# Fitting a nanobody to a DUF1937 domain-containing protein

How should a binder cover a surface where charged and oily groups lie side by side? This site on a DUF1937 domain-containing protein from the Parcubacteria group combined glutamates, hydrophobic side chains and a glycine-rich loop with accessible backbone. All structures and outcomes below were computed, and none was measured in the lab.

Target sequence: MNSQRLTTKSAGAEKSLFELALQAIKEIEVKKGSVIQFCGPISTGGFGNIDENIECISSTIQAAEKIGIPVFNQMAYERRMDLILENHTGYDYPLLEFFYKPILESGKIGALLFLPLWETSVGSKWEHDFAKSINIPVFYLEGPFIVEIRTIYEKIKSPS

Starting nanobody: QVQLVESGGGSVQPGGSLRLSCVVSGYTSSRVTIGWFRQVPGKGLEWVSGIALRGGNTYYADSVKGRFTISQDNAKNTVYLQMNSLKPEDTAMYYCAAIIRDDETGLPYAYWGKGTQVTVSS

Modelled complex:
Amino acid sequence: MNSQRLTTKSAGAEKSLFELALQAIKEIEVKKGSVIQFCGPISTGGFGNIDENIECISSTIQAAEKIGIPVFNQMAYERRMDLILENHTGYDYPLLEFFYKPILESGKIGALLFLPLWETSVGSKWEHDFAKSINIPVFYLEGPFIVEIRTIYEKIKSPS
Amino acid sequence: QVQLVESGGGSVQPGGSLRLSCVVSGYTSSRVTIGWFRQVPGKGLEWVSGIALRGGNTYYADSVKGRFTISQDNAKNTVYLQMNSLKPEDTAMYYCAAIIRDDETGLPYAYWGKGTQVTVSS
Repeated sequence: MNSQRLTTKSAGAEKSLFELALQAIKEIEVKKGSVIQFCGPISTGGFGNIDENIECISSTIQAAEKIGIPVFNQMAYERRMDLILENHTGYDYPLLEFFYKPILESGKIGALLFLPLWETSVGSKWEHDFAKSINIPVFYLEGPFIVEIRTIYEKIKSPS
Repeated sequence: QVQLVESGGGSVQPGGSLRLSCVVSGYTSSRVTIGWFRQVPGKGLEWVSGIALRGGNTYYADSVKGRFTISQDNAKNTVYLQMNSLKPEDTAMYYCAAIIRDDETGLPYAYWGKGTQVTVSS
């Protein structure tokens, strides 16, 4: 198994990603109410262009924030994670294991909302399957997004 | 107005082939991915394949890899789904969708066709 990976610094990168996950969990904890996370193409899939994929998910996050919905904005961590993994080749699976998994396992994310084309993205497919395996509610967006986001949030915001 | 018209559905025996077409009009952005989805009555919608029109990247669900091929003909504004080695479990209503970023909000919107039926049975 280990001979299939060409990384020699994975232990340091893994620790750094986990430290970012702990920071993200603290930032989520100070938000009021149930926090949602949007999932969709970033580095793979989508429109076949990383900048367009980033613009798409960032615009969706911003639209939800403008109407007062608490969102975990994973894009705020994008630059730092790129630097941690700058010499990694292939898909960045350590992101999934050491950044996203701890955040989802924390119990602080109330639902995942999937953008169109999430099925084309390696990361989004992983998030989908993992969230289902630990019973985090998942929802799929088709448009008009603001109405859908409000409707979904009303369903999840009332923990008993 | 964005419009999608599917065609090419029909009935075939197992092992046969069909080619679905999706003619897309009414959009002005190059920021478009076309997807094929299918639905069996009583089941949820299943994503099948997609193509990003700008770069030509193609994507496939595991259940259809090696049997289905998505392609585009820009001169005709048409996306094709070539379906080979069809199985009874491929029987479904097939929909094409265009995922387009809205110019004003930047948000992605899905626009759907009305679907075309594919039936695989002896």

Residues were numbered sequentially along each chain, without an antibody numbering scheme. Each mutant was built from, and compared with, the best design so far, called the incumbent.

## 1. I99M/R101K/P108E/Y109E

The CDR3 mutant I99M/R101K/P108E/Y109E ranked far worse than the starting design and was dropped. It gave no reliable binding pose, leaving its contacts unknown. Binder Pro108 had nestled against target Cys56, Leu115, Pro116 and Phe145, where a glutamate would probably be costly to bury, although no swap could be blamed individually.

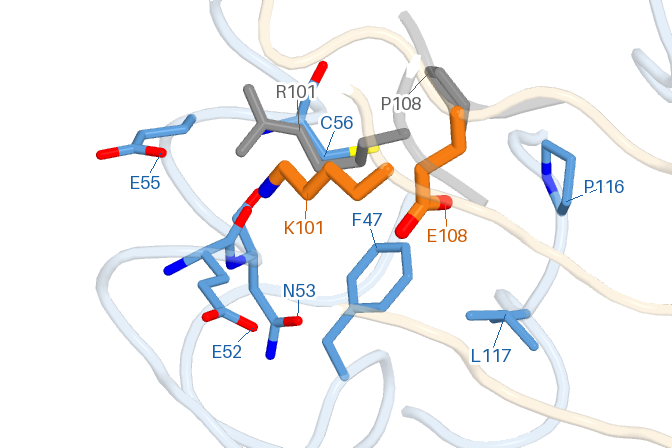
P108E and R101K are overlaid on the earlier pose near target Phe47, Glu55 and Pro116, with old side chains gray, new ones orange and target residues blue. Here and below, any dashes link polar atoms that lie close in one sampled model; the text follows the consensus of the predictions, so the two can differ.

## 2. Y109V

Y109V was predicted to be tolerated, with no gain to displace the incumbent. Binder Tyr109 had rested on target Gly143 and Pro144, whereas valine found no lasting partner. Binder Ala110 also lost its backbone hydrogen bond to target Glu142, while binder Ile99 reached target Phe47. The aromatic ring appeared dispensable.

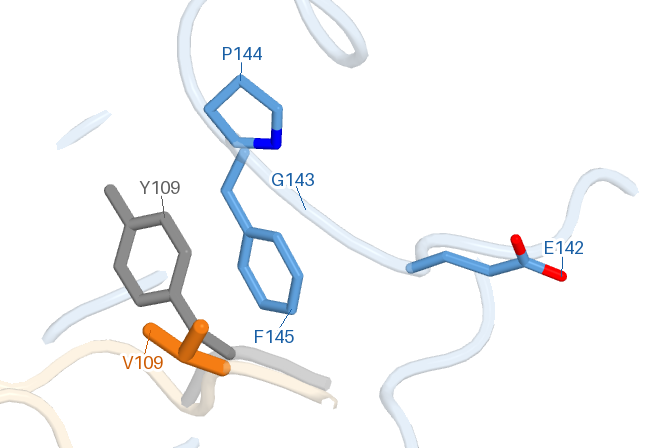
Y109V is shown beside target Glu142, Gly143, Pro144 and Phe145.

## 3. A110S

A110S outperformed the incumbent in silico and replaced it. This CDR3 serine kept alanine's backbone hydrogen bond to target Glu142 and added packing against that residue, while binder Ile99 gained contact with target Phe47. A slightly larger, polar side chain plausibly suited the neighboring glutamate.

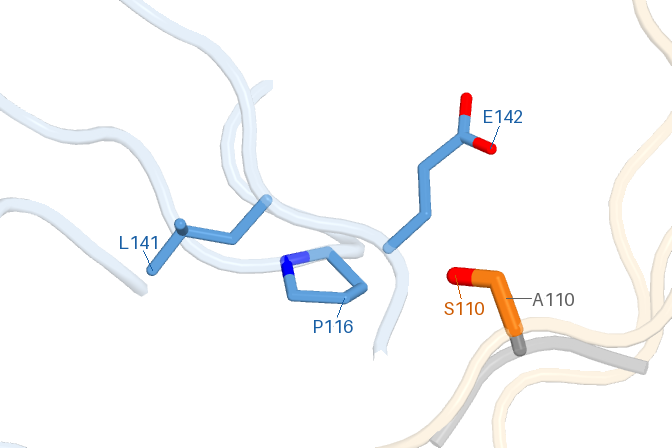
A110S appears with target Pro116, Leu141 and Glu142.

## 4. N57G

N57G ranked worse and was discarded. In the binder's CDR2, Asn57 had only grazed target Gly48, and glycine made no consistent contact. Nearby, binder Tyr59 lost its hydrogen bond to the backbone of target Gly45, suggesting that glycine's flexibility loosened the loop.

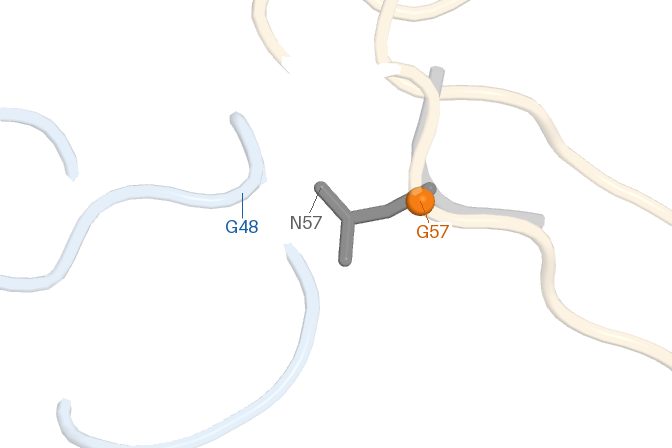
N57G is shown next to target Gly48.

## 5. A52G/N57D/Y59F/R101Y

A52G/N57D/Y59F/R101Y was predicted to be severely damaging, so the incumbent stayed. The mutant could not be placed with confidence. The swaps removed binder Ala52's methyl from beside target Phe47, binder Tyr59's hydroxyl from beside target Gly45, and the charge pairing binder Arg101 with target Glu55. Any of these losses might have contributed.

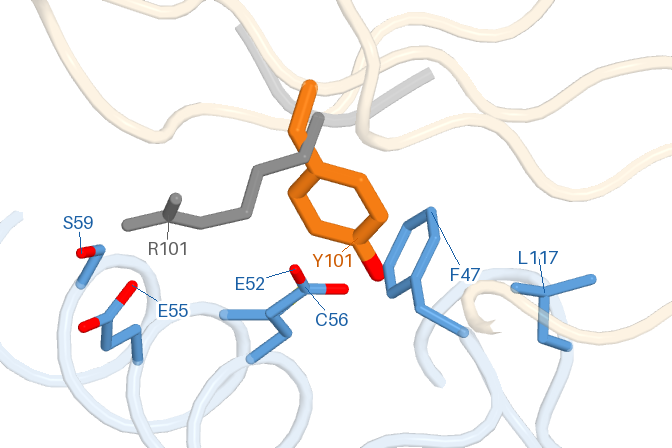
R101Y is superimposed on the earlier pose among target Phe47, Glu52, Glu55 and Cys56.

## 6. V32A/T33I/R101K/Y109T

V32A/T33I/R101K/Y109T underperformed badly in silico and was rejected. Binder Lys101 formed salt bridges with target Glu52 and Glu55, where arginine had bridged only Glu55. However, binder Ile33 traded threonine's hydrogen bond to target Gly46 for packing, and binder Thr109 lost tyrosine's contacts. Binder position 32 still only brushed target Phe47.

Elsewhere, binder Tyr59 lost its bond to target Gly45, and binder Pro108 left target Leu115. The extra salt bridge did not rescue the combination, and the cause of the drop remained unresolved.

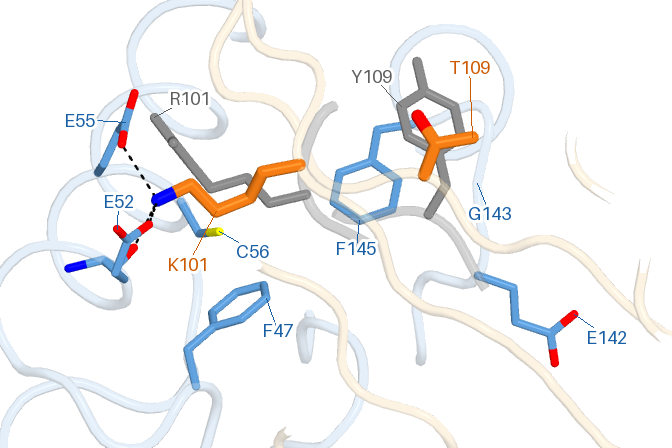
R101K and Y109T are drawn with target Phe47, Glu52, Glu55 and Gly143.

## 7. N57S

N57S ranked about level with the incumbent and was not adopted. Like asparagine, serine made only glancing contact with target Gly48. Set beside the glycine result, this suggested that binder position 57 mattered more for loop shape than for direct contact.

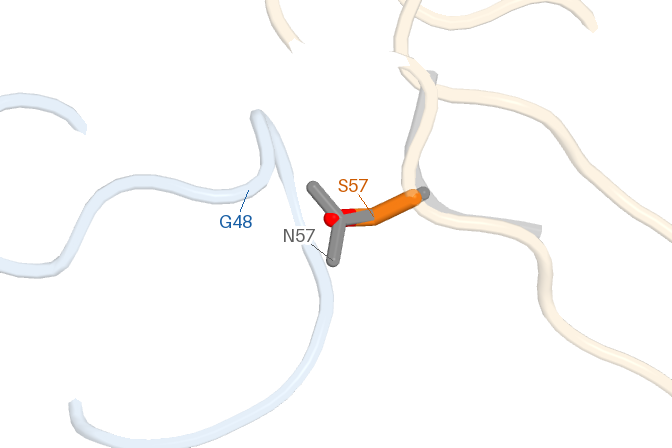
N57S appears alongside target Gly48.

## 8. Y59G

The single swap Y59G ranked far worse and was dropped. Binder Tyr59 had lain against target Gly45 and Thr120 while hydrogen bonding to the Gly45 backbone, and without it no dependable pose emerged. Tyrosine probably anchored CDR2, since its flat ring and hydroxyl suit a target loop with few side chains in the way.

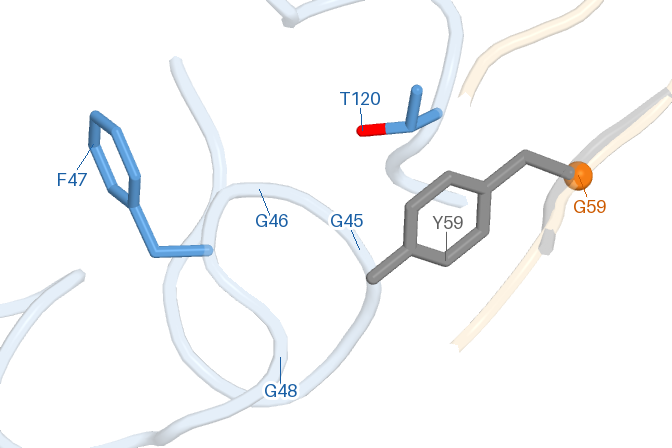
Y59G is laid onto the earlier pose near target Gly45, Gly46 and Thr120.

## 9. R101L

R101L was predicted to be highly advantageous and became the incumbent. In CDR3, leucine kept arginine's contacts with target Phe47 and Cys56 and added packing against target Glu52, but gave up the salt bridge to target Glu55. Binder Arg31 took over that bridge, switching from target Glu52, and binder Pro108 lost contact with target Leu115.

A compact hydrophobic side chain probably fitted this patch better, with a neighbor available to pair with the acid.

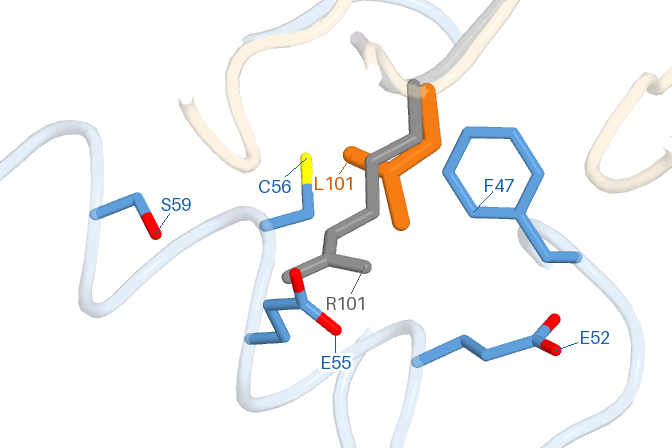
R101L is shown among target Phe47, Glu52, Glu55 and Cys56.

## 10. T33V/N57S/I99V/S110Q

T33V/N57S/I99V/S110Q ranked better, and all four swaps were carried forward. In CDR1, binder Val33 gave up threonine's hydrogen bond to target Gly46 and touched target Phe47 as well as Leu117. Binder Val99 withdrew from target Phe47 but stayed against Pro116 and Leu117. Binder Gln110 reached target Pro116 while keeping the backbone bond to Glu142.

Binder Ser57 touched target Gly48 more lightly, and binder Tyr59 gained packing against target Gly46. A better fit over the hydrophobic patch was plausible, but no single swap could be credited.

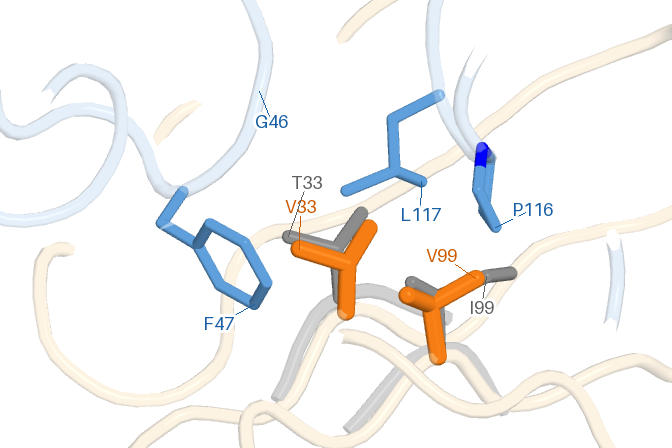
I99V and T33V appear with target Gly46, Phe47, Pro116 and Leu117.

## 11. L101F

With L101F, the design underperformed sharply in silico, so leucine stayed. Phenylalanine still met target Phe47 and Cys56 but lost Glu52, while binder Arg31 gained contact with target Phe47. These modest changes hardly explained so large a drop, though the rigid ring may have fitted the space poorly.

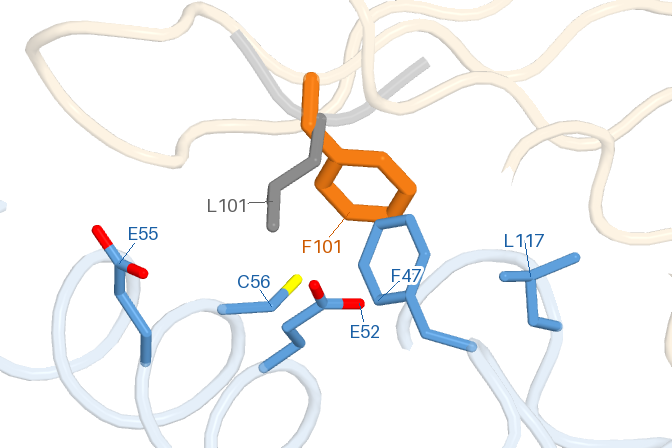
L101F is drawn beside target Phe47, Glu52 and Cys56.

## 12. V33Y/L107Y/P108I/Y109H

V33Y/L107Y/P108I/Y109H was predicted to be damaging and was set aside. Binder Tyr33 added contact with target Thr120, but binder Tyr107 and Ile108 both missed target Phe145, which leucine and proline had touched. Binder His109 had no stable partner, and binder Trp112 lost its hydrogen bond and packing with target Glu142. The backbone bond to target Ser59 moved from binder Thr105 to Gly106, suggesting that the swaps together had shifted CDR3.

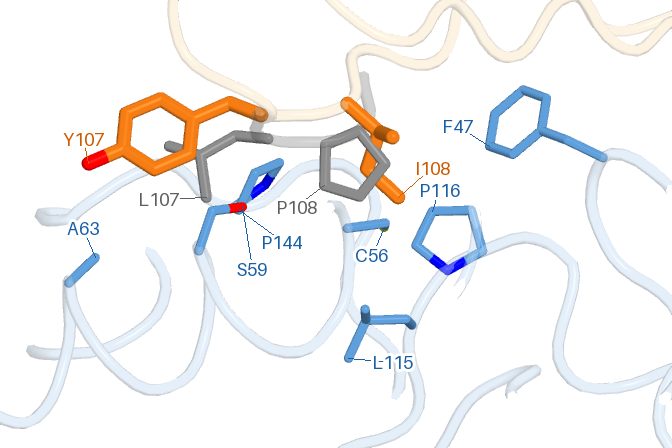
P108I and L107Y are shown with target Phe47, Cys56, Ser59, Ala63 and Pro116.

## 13. A52M/R54Q/S57N/P108T

A52M/R54Q/S57N/P108T ranked far worse, leaving the incumbent in place. No trustworthy complex was predicted. Methionine at binder position 52 may have crowded target Phe47, glutamine could not reproduce binder Arg54's salt bridge to target Glu52, and threonine lacked binder Pro108's rigid ring. These effects could not be separated.

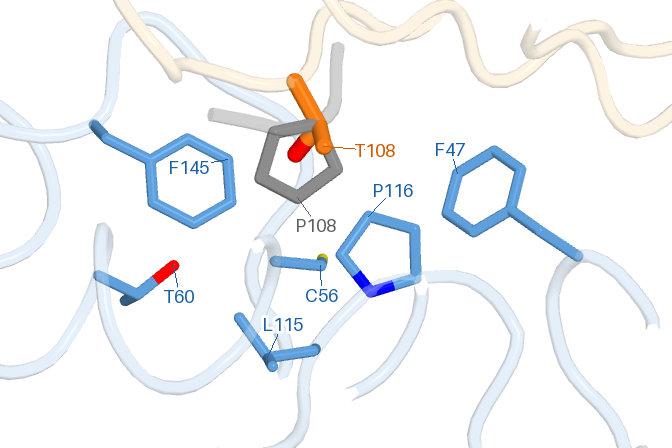
P108T is overlaid on the earlier pose near target Cys56, Pro116 and Phe145.

## 14. Q110R

Q110R was predicted to be tolerated but no better, so glutamine remained. Binder Arg110 preserved the packing against target Pro116 and Glu142 and the backbone bond to the latter, and added salt bridges to target Glu119 and Glu142. Meanwhile, binder Leu101 lost contact with target Glu52. That loss, or the cost of stripping water from the charges, may have offset the new pairs.

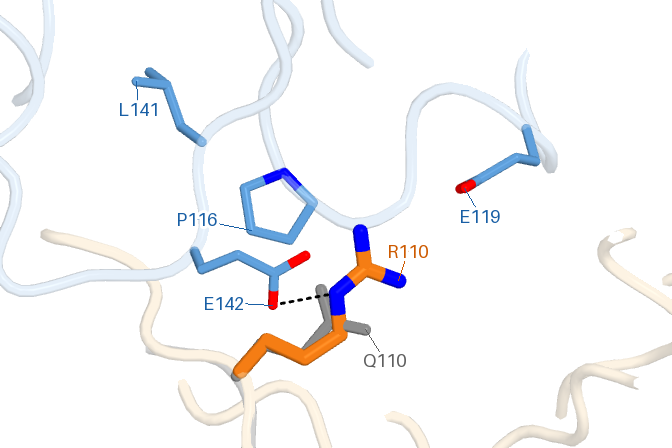
Q110R appears among target Pro116, Glu119 and Glu142.

## 15. Y59K/V99A/T105M/L107D

Y59K/V99A/T105M/L107D underperformed heavily in silico and was discarded. Its placement was too uncertain to assign contacts. Binder Tyr59 had hydrogen bonded to the backbone of target Gly45, Gly46 and Gly48, and its removal alone had already been very damaging in the predictions. Putting a charge where binder Leu107 met target Phe145, or shrinking binder Val99, may have added to the harm.

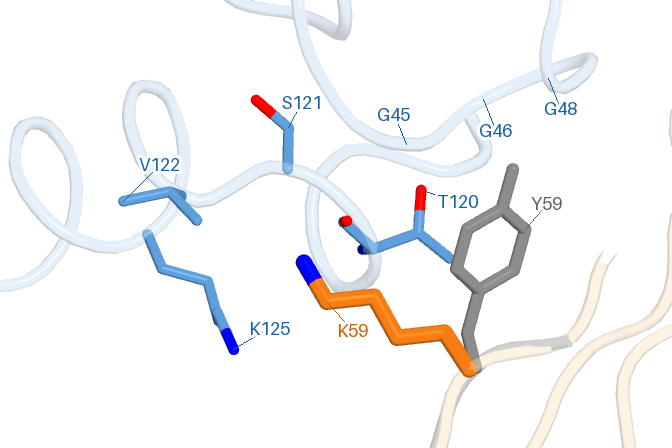
Y59K is superimposed on the earlier pose beside target Gly45, Gly46, Gly48 and Thr120.

## What this target wants from a binder

The best design was mutant 10, which carried T33V/N57S/I99V/R101L/A110Q relative to the start. It ranked far better than the starting nanobody, and its interface was predicted with confidence.

Final sequence: QVQLVESGGGSVQPGGSLRLSCVVSGYTSSRVVIGWFRQVPGKGLEWVSGIALRGGSTYYADSVKGRFTISQDNAKNTVYLQMNSLKPEDTAMYYCAAVILDDETGLPYQYWGKGTQVTVSS

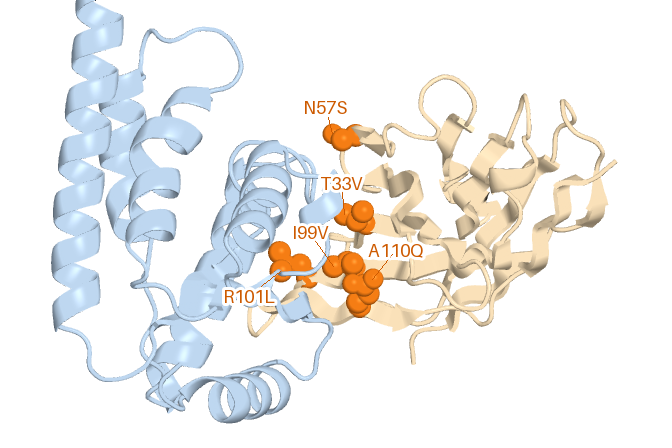
The final complex shows the target in pale blue, the binder in pale orange and the side chains that differ from the start as orange spheres.

The predictions most clearly favored tyrosine at binder position 59, against the target's glycine-rich loop, and leucine at binder position 101, against target Phe47 and Cys56. At binder position 110 they favored a polar side chain that packed against target Glu142 while the backbone hydrogen bonded to it.

Other preferences rested on combined swaps and were less certain. These included binder Val33 and Val99 over target Leu117, binder Leu107 and Pro108 against target Phe145, a small residue at binder position 52, and binder Arg54 paired with target Glu52. Binder position 109 tolerated valine.

The predictions disfavored glycine at binder positions 57 and 59, phenylalanine at 101, and combinations placing acids at 107 or 108. Despite the target's many glutamates, extra salt bridges brought no evident predicted gain, and the largest improvement came from replacing an arginine with leucine.